A minibinder and the edge of an O-methyltransferase sheet

A phenylalanine projecting from a helix was the most distinctive residue of this site on an O-methyltransferase from Pseudomonadota. The site also took in a neighbouring loop and a β-strand whose backbone was open for pairing. None of the binders described here was made or assayed, so both the structures and the binding outcomes are predictions.

The target sequence was: MKEAMTMRLSELKDELARFGAENDGRETERGRRMLNITPDTGEFLSVLVRFGQARRVLEIGTSNGYSTLWLAEAAAAIDGHVTTLESADDKVAMARATFARSGLAAHITLVQRDAGLWLAQAADA

The starting minibinder, 67 residues long, was: VRISDDGNTLYLEINGQTLEVTLDFDRTVIASVSFKDGELEIDVILVRDENGDDVLLYVIRPADDSQ

Predicted complex (target, then binder):
Amino acid sequence: MKEAMTMRLSELKDELARFGAENDGRETERGRRMLNITPDTGEFLSVLVRFGQARRVLEIGTSNGYSTLWLAEAAAAIDGHVTTLESADDKVAMARATFARSGLAAHITLVQRDAGLWLAQAADA
Amino acid sequence: VRISDDGNTLYLEINGQTLEVTLDFDRTVIASVSFKDGELEIDVILVRDENGDDVLLYVIRPADDSQ
């Protein structure tokens, strides 16, 4: 079970990267594109979190959750947590499903809000 | 990235537009870096909160290439 979940995380990342590339190649409206980072940027973010010891990560711009998985995987390794903000209904729904499939949900808090309003209201989070 | 005089607002430029990110807690910006990944603009800001804990702010948004 745990080995299968570990293998599924790398497979999930690949799945999201392929979906994002295929979706964005077809979508003409920017708001409907996933606009995922590259895997190289994902690895860079992972290094920053792990070696920078950033146990609290705040992401603005969740989309379907791809970059969040990179951050959360790194955060989990250092006993950290990721809070990610997304305002779009369809992207929030995709991200929730992504996080549930990842096995990293305990390290992720997804907030559907305008980023400026959330930061003002969550000062003591 | 630019920081307001009182240290409570970060100004992030996205394709000539300024995104204001208001930090409603005592904190200090320690470091920041901005870079592009294809059509994305990415800002990473390290902030130290009032308890001395580091928080990584990661902002990802599409580049607005309308100009």
């Amino acid at each position: 079970m745990k080995e299968a979940m570990t293998m599924r995380l790398s497979e999930l990342k690949d799945e999201l990267a392929r979906f994002g590339a295929e979706n964005d190649g077809r979508e003409t409206e920017r708001g409907r594109r996933m606009l995922n980072i590259t895997p190289d940027t994902g690895e860079f973010l992972s290094v920053l979190v792990r070696f920078g010891q950033a146990r609290r990560v705040l992401e603005i711009g969740t989309s379907n959750g791809y970059s969040t998985l990179w951050l959360a995987e790194a955060a989990a390794a250092i006993d950290g947590h990721v809070t990610t903000l997304e305002s779009a209904d369809d992207k929030v729904a995709m991200a929730r499903a992504t996080f549930a499939r990842s096995g990293l949900a305990a390290h992720i808090t997804l907030v559907q809000r305008d980023a400026g309003l959330w930061l003002a209201q969550a000062a003591d989070a | 990235v630019r920081i307001s005089d009182d240290g409570n607002t970060l100004y992030l430029e996205i394709n000539g537009q300024t995104l204001e990110v208001t930090l409603d807690f005592d904190r200090t910006v320690i470091a920041s870096v901005s870079f592009k990944d294809g059509e994305l603009e990415i800002d990473v800001i390290l902030v130290r909160d009032e308890n001395g804990d580091d928080v990584l702010l990661y902002v990802i948004r599409p580049a607005d290439d309308s100009q």

The binder's sixth strand paired with the target's strand, with binder Leu56, Tyr58 and Ile60 making backbone hydrogen bonds along target Arg56, Leu58 and Ile60. Binder Phe35 rested against the helical phenylalanine, target Phe44. Binder Asp37 hydrogen-bonded to target Thr38 and Thr41, while binder Glu39 and Asp49 formed salt bridges with target Arg33 and Arg56, respectively. Every swap below was made in the binder, on the best design so far.

Leu56→Phe + Leu57→Ile appeared to have no effect on predicted binding, and the starting design stayed. The new ring exchanged contact with target Val57 for Leu48, Val49 and Ala54, with the backbone pairing preserved. Binder Ile57 lay against target Leu58 as the leucine had, suggesting that one hydrophobic arrangement had replaced another of similar worth.

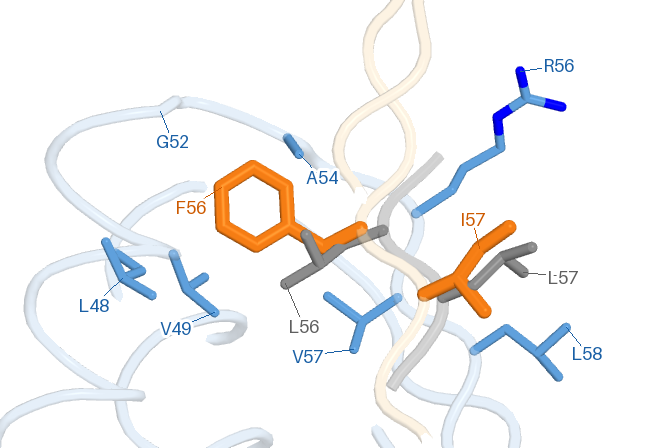
Leu56→Phe + Leu57→Ile is shown near target Leu48, Val49, Ala54 and Leu58, with old side chains gray, new ones orange and target residues blue. Throughout, dashed lines are the polar contacts of just the one model drawn; the text counts only contacts that most of the models share.

Phe25→Tyr + Leu57→Val left the predicted hold on the target looser, and the pair was dropped. Binder Phe25 had made no lasting target contact from its loop, whereas Leu57 had touched target Leu58. The candidate could not be placed reliably on the target, and neither swap could be blamed individually.

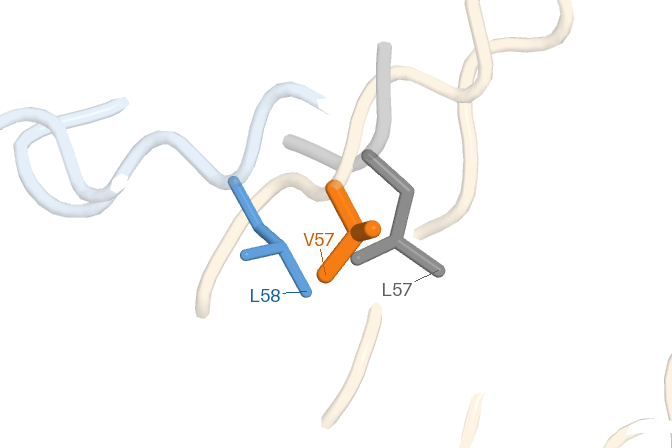
Leu57→Val is shown beside target Leu58, with the variant laid onto the earlier design's pose.

With Leu56→Phe alone, modelled engagement of the target waned, so leucine stayed. The leucine had sat in the paired strand against target Val57, but this candidate had no dependable bound arrangement. Since the same ring had been tolerated alongside binder Ile57, its effect probably depended on its neighbour.

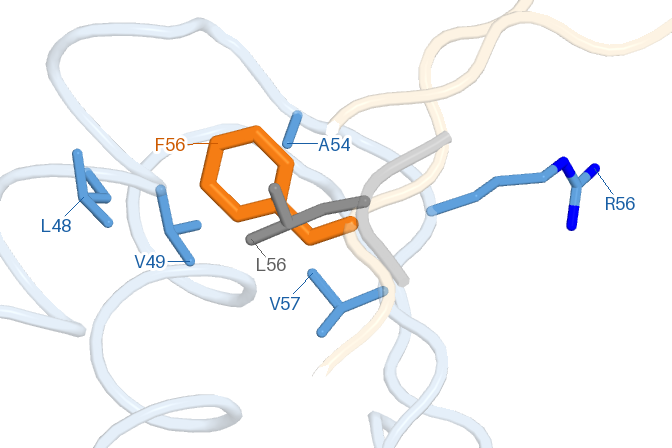
Leu56→Phe is shown among target Leu48, Val49, Ala54, Arg56 and Val57.

The Asp5→Arg form was predicted to perform better than the starting design and became the best design so far. The aspartate, on the first strand, had lacked a steady partner, whereas arginine lay against target Phe51. Its long chain and flat, charged tip may have suited the aromatic ring. Binder Val1, Ile3 and Leu46 also gained contacts with target Asp40, Val47 and Gly52, respectively.

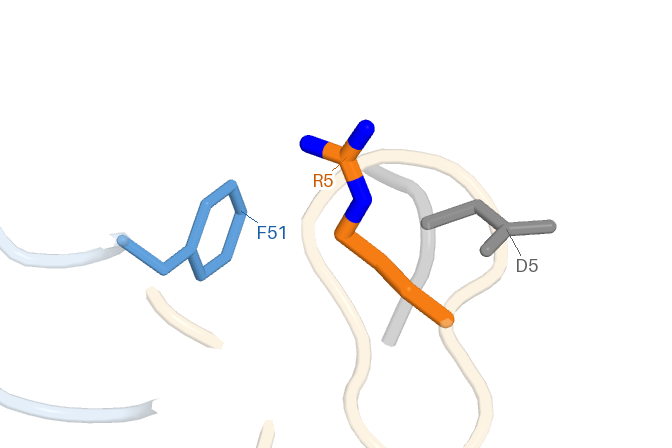
Asp5→Arg is shown beside target Phe51, with the old binder laid onto the new pose.

Computed binding by the Leu23→Tyr candidate trailed that of the best design so far, and it was set aside. The loop leucine had nestled against target Leu48 and Phe51, but tyrosine only grazed Leu48 and Gly52. The binder shifted and lost its salt bridge to target Arg33. A ring tipped with a hydroxyl may have fitted this nonpolar patch poorly.

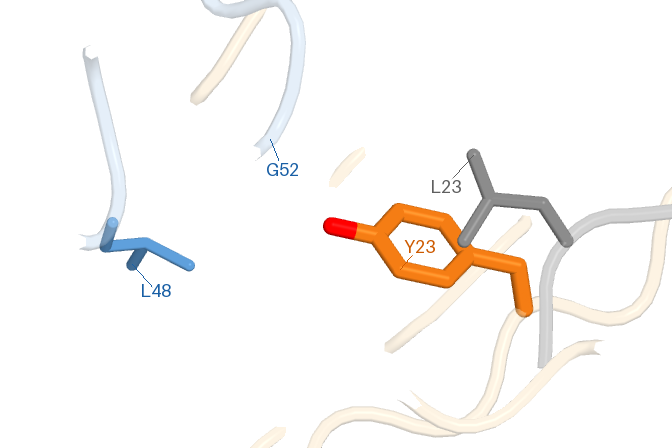
Leu23→Tyr is shown near target Leu48 and Gly52, with the old binder laid onto the new pose.

Asp54→Tyr seemed to make no difference to predicted binding and was not retained. This sixth-strand position kept its backbone hydrogen bond to target Arg55, added backbone bonding to Arg56 and touched Gln53. Extra contact did not necessarily mean a better design.

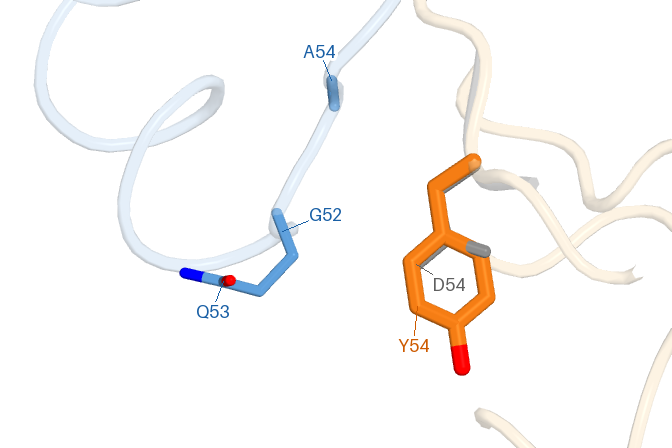
Asp54→Tyr is shown beside target Gly52, Gln53 and Ala54.

Val55→Gln left the expected hold about as it was, so valine stayed on the sixth strand. Both side chains leaned on target Arg56. The methylene groups of glutamine could presumably stand in for valine along the arginine's hydrocarbon stem.

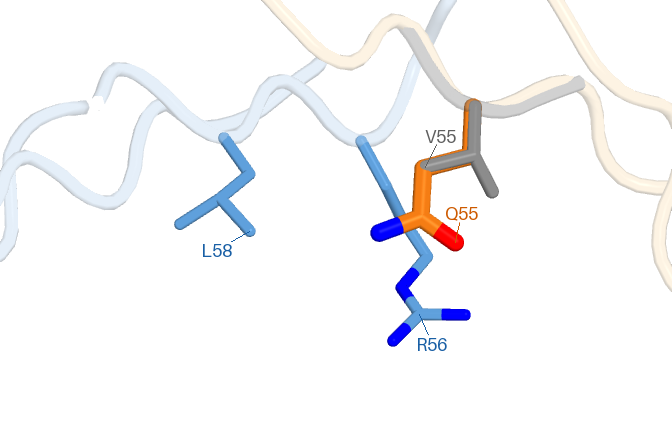
Val55→Gln is shown beside target Arg56 and Leu58.

Predicted engagement by the Glu39→Met candidate weakened, and glutamate was kept. The salt bridge from this binder loop to target Arg33 gave way to a glancing touch. Methionine has similar reach but no charge, which suggested that charge was what the position supplied.

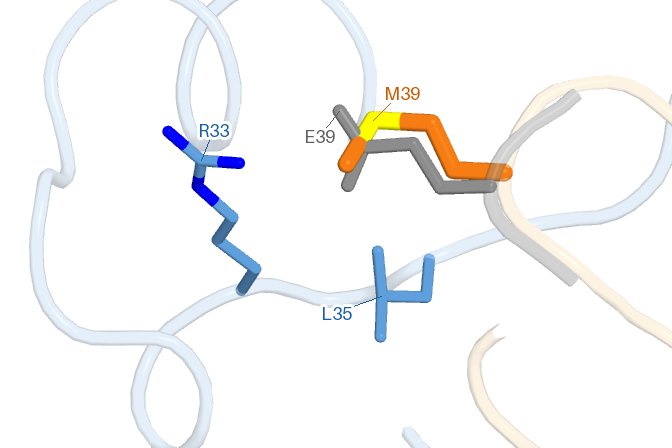
Glu39→Met is shown near target Arg33 and Leu35.

The Leu56→Met form was computed to perform on a par with the best design so far and was not adopted. Methionine preserved the strand pairing and the contacts with target Leu48 and Val57, and also reached Val49. Meanwhile binder Ile14 lost touch with target Phe44, perhaps offsetting any gain.

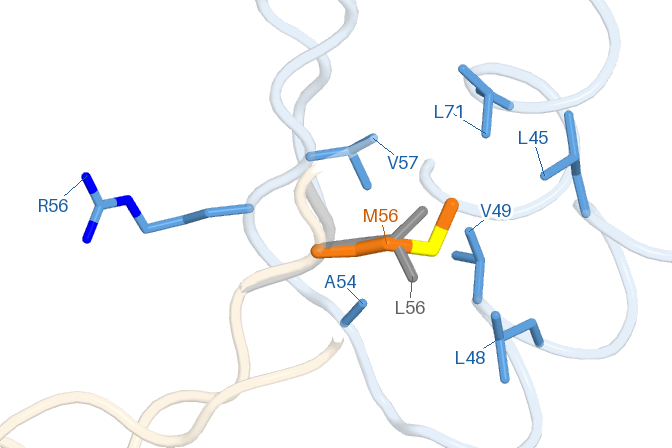
Leu56→Met is shown among target Leu45, Leu48, Val49, Val57 and Leu71.

Predicted binding by the Val1→Met candidate surpassed that of the best design so far, and the swap joined Arg5. The terminal valine had touched target Asp40 and Glu43, yet methionine only brushed Glu43. Elsewhere, binder Asn15 gained a backbone hydrogen bond to target Asp40 and binder Val21 met target Phe44, while other contacts lapsed. The methionine's own contacts did not explain the gain.

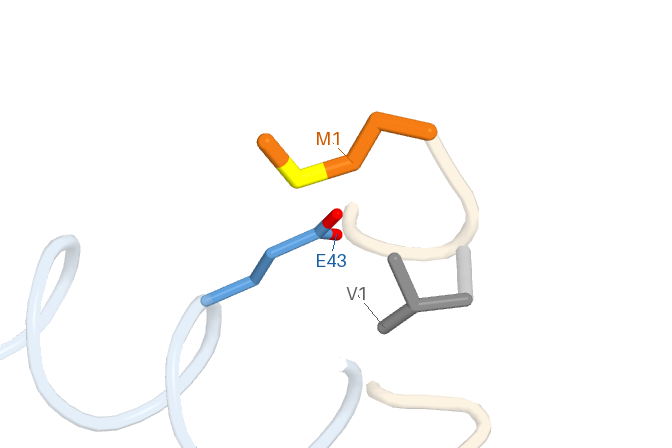
Val1→Met is shown beside target Glu43, with the old binder laid onto the new pose.

Phe25→Leu appeared to impair modelled binding and was discarded. By this stage the loop phenylalanine lay against target Phe51 and Gly52, whereas leucine found no consistent contact. The smaller side chain probably lacked the reach and flat face needed to meet the target's ring.

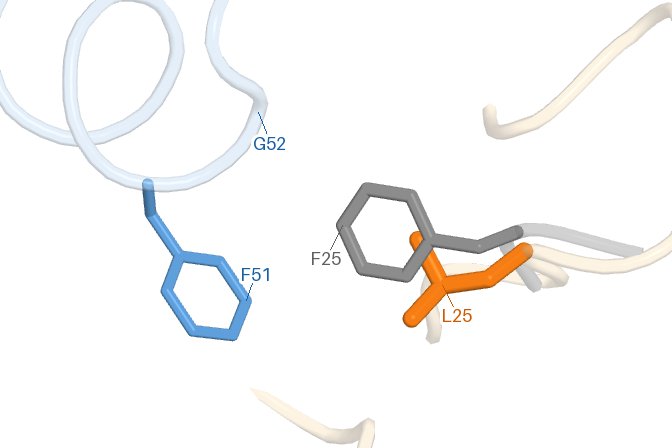
Phe25→Leu is shown near target Phe51 and Gly52.

Leu23→Phe + Tyr58→Val left the predicted hold tighter, and both swaps were carried forward. Binder Phe23 covered target Leu48, Phe51 and Gly52, where leucine had most recently touched only Phe51. Binder Tyr58 had by then merely rested on target Leu58, while valine met target Leu45 and Leu71 and restored backbone pairing with Leu58 and Ile60. The binder shifted, and its Asp53 gained a salt bridge to target Arg56. Fuller coverage of the helix or a better-seated strand could have helped, but the credit could not be divided.

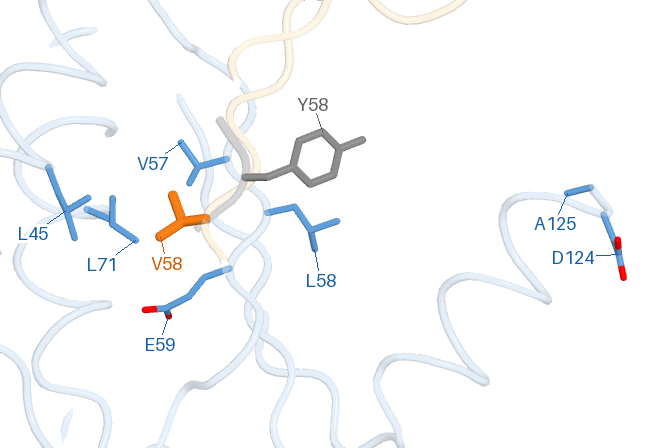
Tyr58→Val is shown among target Leu45, Val57, Leu58, Glu59 and Leu71.

With Asp65→Glu, computed engagement persisted essentially unchanged, and aspartate stayed. Either acid, near the binder's C-terminus, formed a salt bridge with target Arg30, so the added length apparently mattered little.

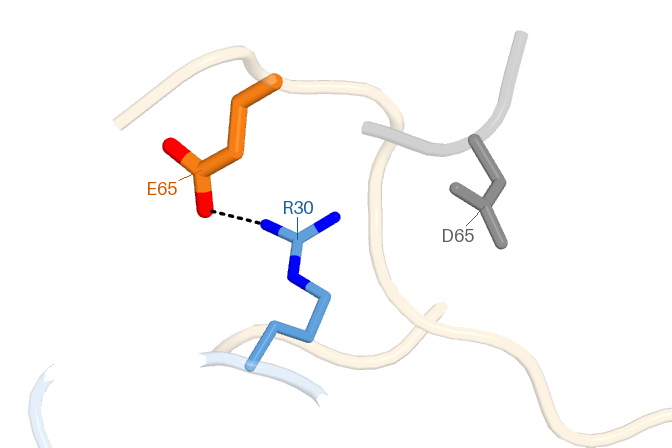
Asp65→Glu is shown beside target Arg30, with the old binder laid onto the new pose.

The Val55→Phe form was predicted to perform worse than the best design so far and was dropped. The ring still lay on target Arg56, but neighbouring binder Leu56 lost contact with target Val49. Because flexible glutamine had been tolerated here, rigid bulk may have been what disturbed the strand.

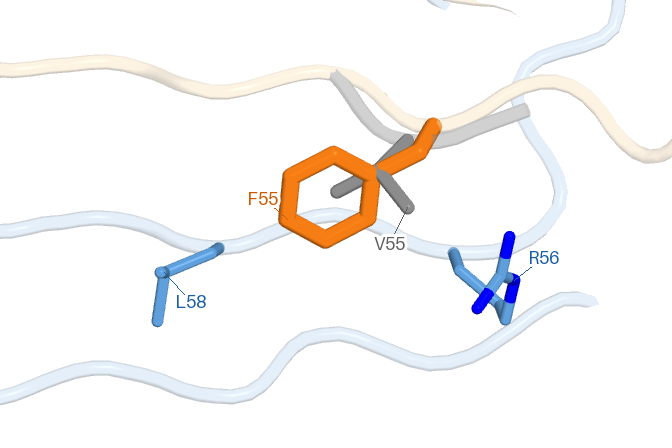
Val55→Phe is shown beside target Arg56 and Leu58.

Modelled binding by the Ile42→Arg candidate fell far behind that of the best design so far, and isoleucine was kept. From the fifth strand it had only skimmed target Ile37 and Thr41. Arginine pressed against target Ile37, while binder Leu40 and Ile60 both lost that partner. A long, charged side chain had probably intruded into a hydrophobic cluster, so light contact had been no guarantee of spare room.

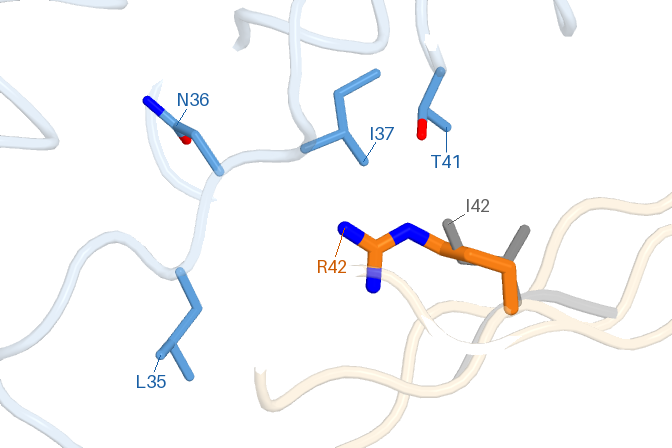
Ile42→Arg is shown near target Leu35, Asn36, Ile37 and Thr41.

Phe35→Met had no apparent effect on predicted binding and was not carried forward. From the fourth strand, both side chains reached target Thr41 and Phe44, although binder Ile14 lost its contact with Thr41. Hydrophobic bulk seemed to be enough here, with or without a ring.

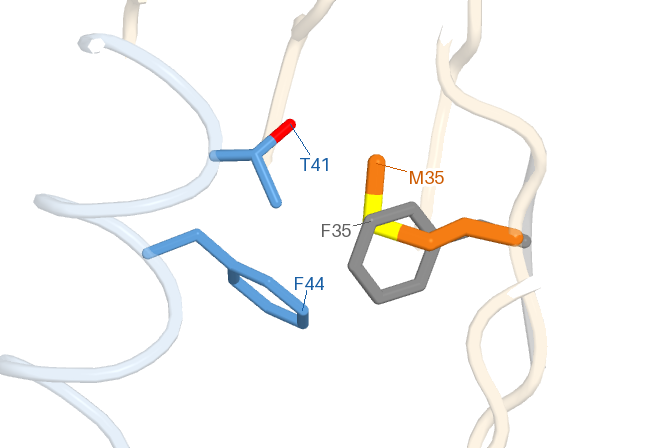
Phe35→Met is shown beside target Thr41 and Phe44.

Leu12→Val left the computed hold tighter, and this candidate became the best design so far. The second-strand residue touched target Phe44 both before and after. Around that ring, binder Leu19 came into contact and binder Val33 withdrew. Valine may have allowed its neighbours to settle better, or helped through its preference for β-strands.

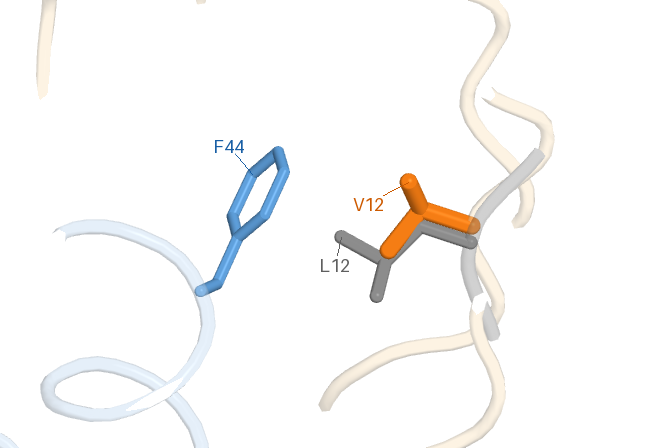
Leu12→Val is shown beside target Phe44.

Predicted engagement by the Val58→Phe candidate waned, so valine remained. Phenylalanine kept the backbone pairing and the contacts with target Leu45 and Leu71, and extended to Glu59 and Ser67 as the starting tyrosine had. However, binder Ile60 lost contact with target Ile37. The ring may have been too bulky for the strand to sit at its best.

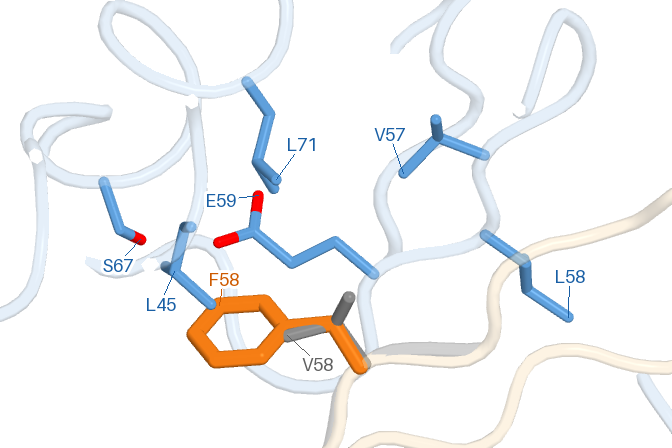
Val58→Phe is shown among target Leu45, Glu59, Ser67 and Leu71.

The best design overall carried Val1→Met + Asp5→Arg + Leu12→Val + Leu23→Phe + Tyr58→Val. It was predicted to bind far better than the start, and its interface was modelled with confidence.

Its sequence was: MRISRDGNTLYVEINGQTLEVTFDFDRTVIASVSFKDGELEIDVILVRDENGDDVLLVVIRPADDSQ

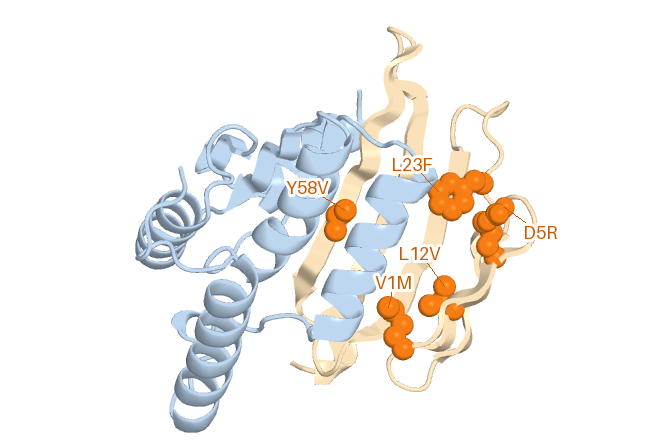
The whole final complex is shown with the target pale blue, the binder pale orange and the side chains that differ from the start as orange spheres.

The predictions favored a binder that paired its backbone at positions 56, 58 and 60 with the target's strand and laid hydrophobic side chains over the adjoining helix. Compact valine was preferred to phenylalanine at binder position 58, while leucine or methionine served at 56. Target Phe44 was best surrounded by nonpolar binder residues, in the end Met1, Ile3, Val12, Ile14, Leu19 and Phe35, with methionine an acceptable substitute at 35. Near target Phe51, the favored binder residues were Arg5, Phe25 and Phe23, the last introduced only together with Val58.

Around that core, the predictions favored acidic binder residues. Glu39 faced target Arg33, Asp49 and Asp53 faced target Arg56, and Asp37 bonded to target Thr38 and Thr41, although of these only Glu39 was probed by a swap. The changes to avoid in the binder were removing the charge at 39, shrinking Phe25 to leucine, placing tyrosine at 23, and placing phenylalanine at 55, at 58 or on its own at 56. The largest predicted penalty came from arginine at 42, beside the hydrophobic cluster around target Ile37.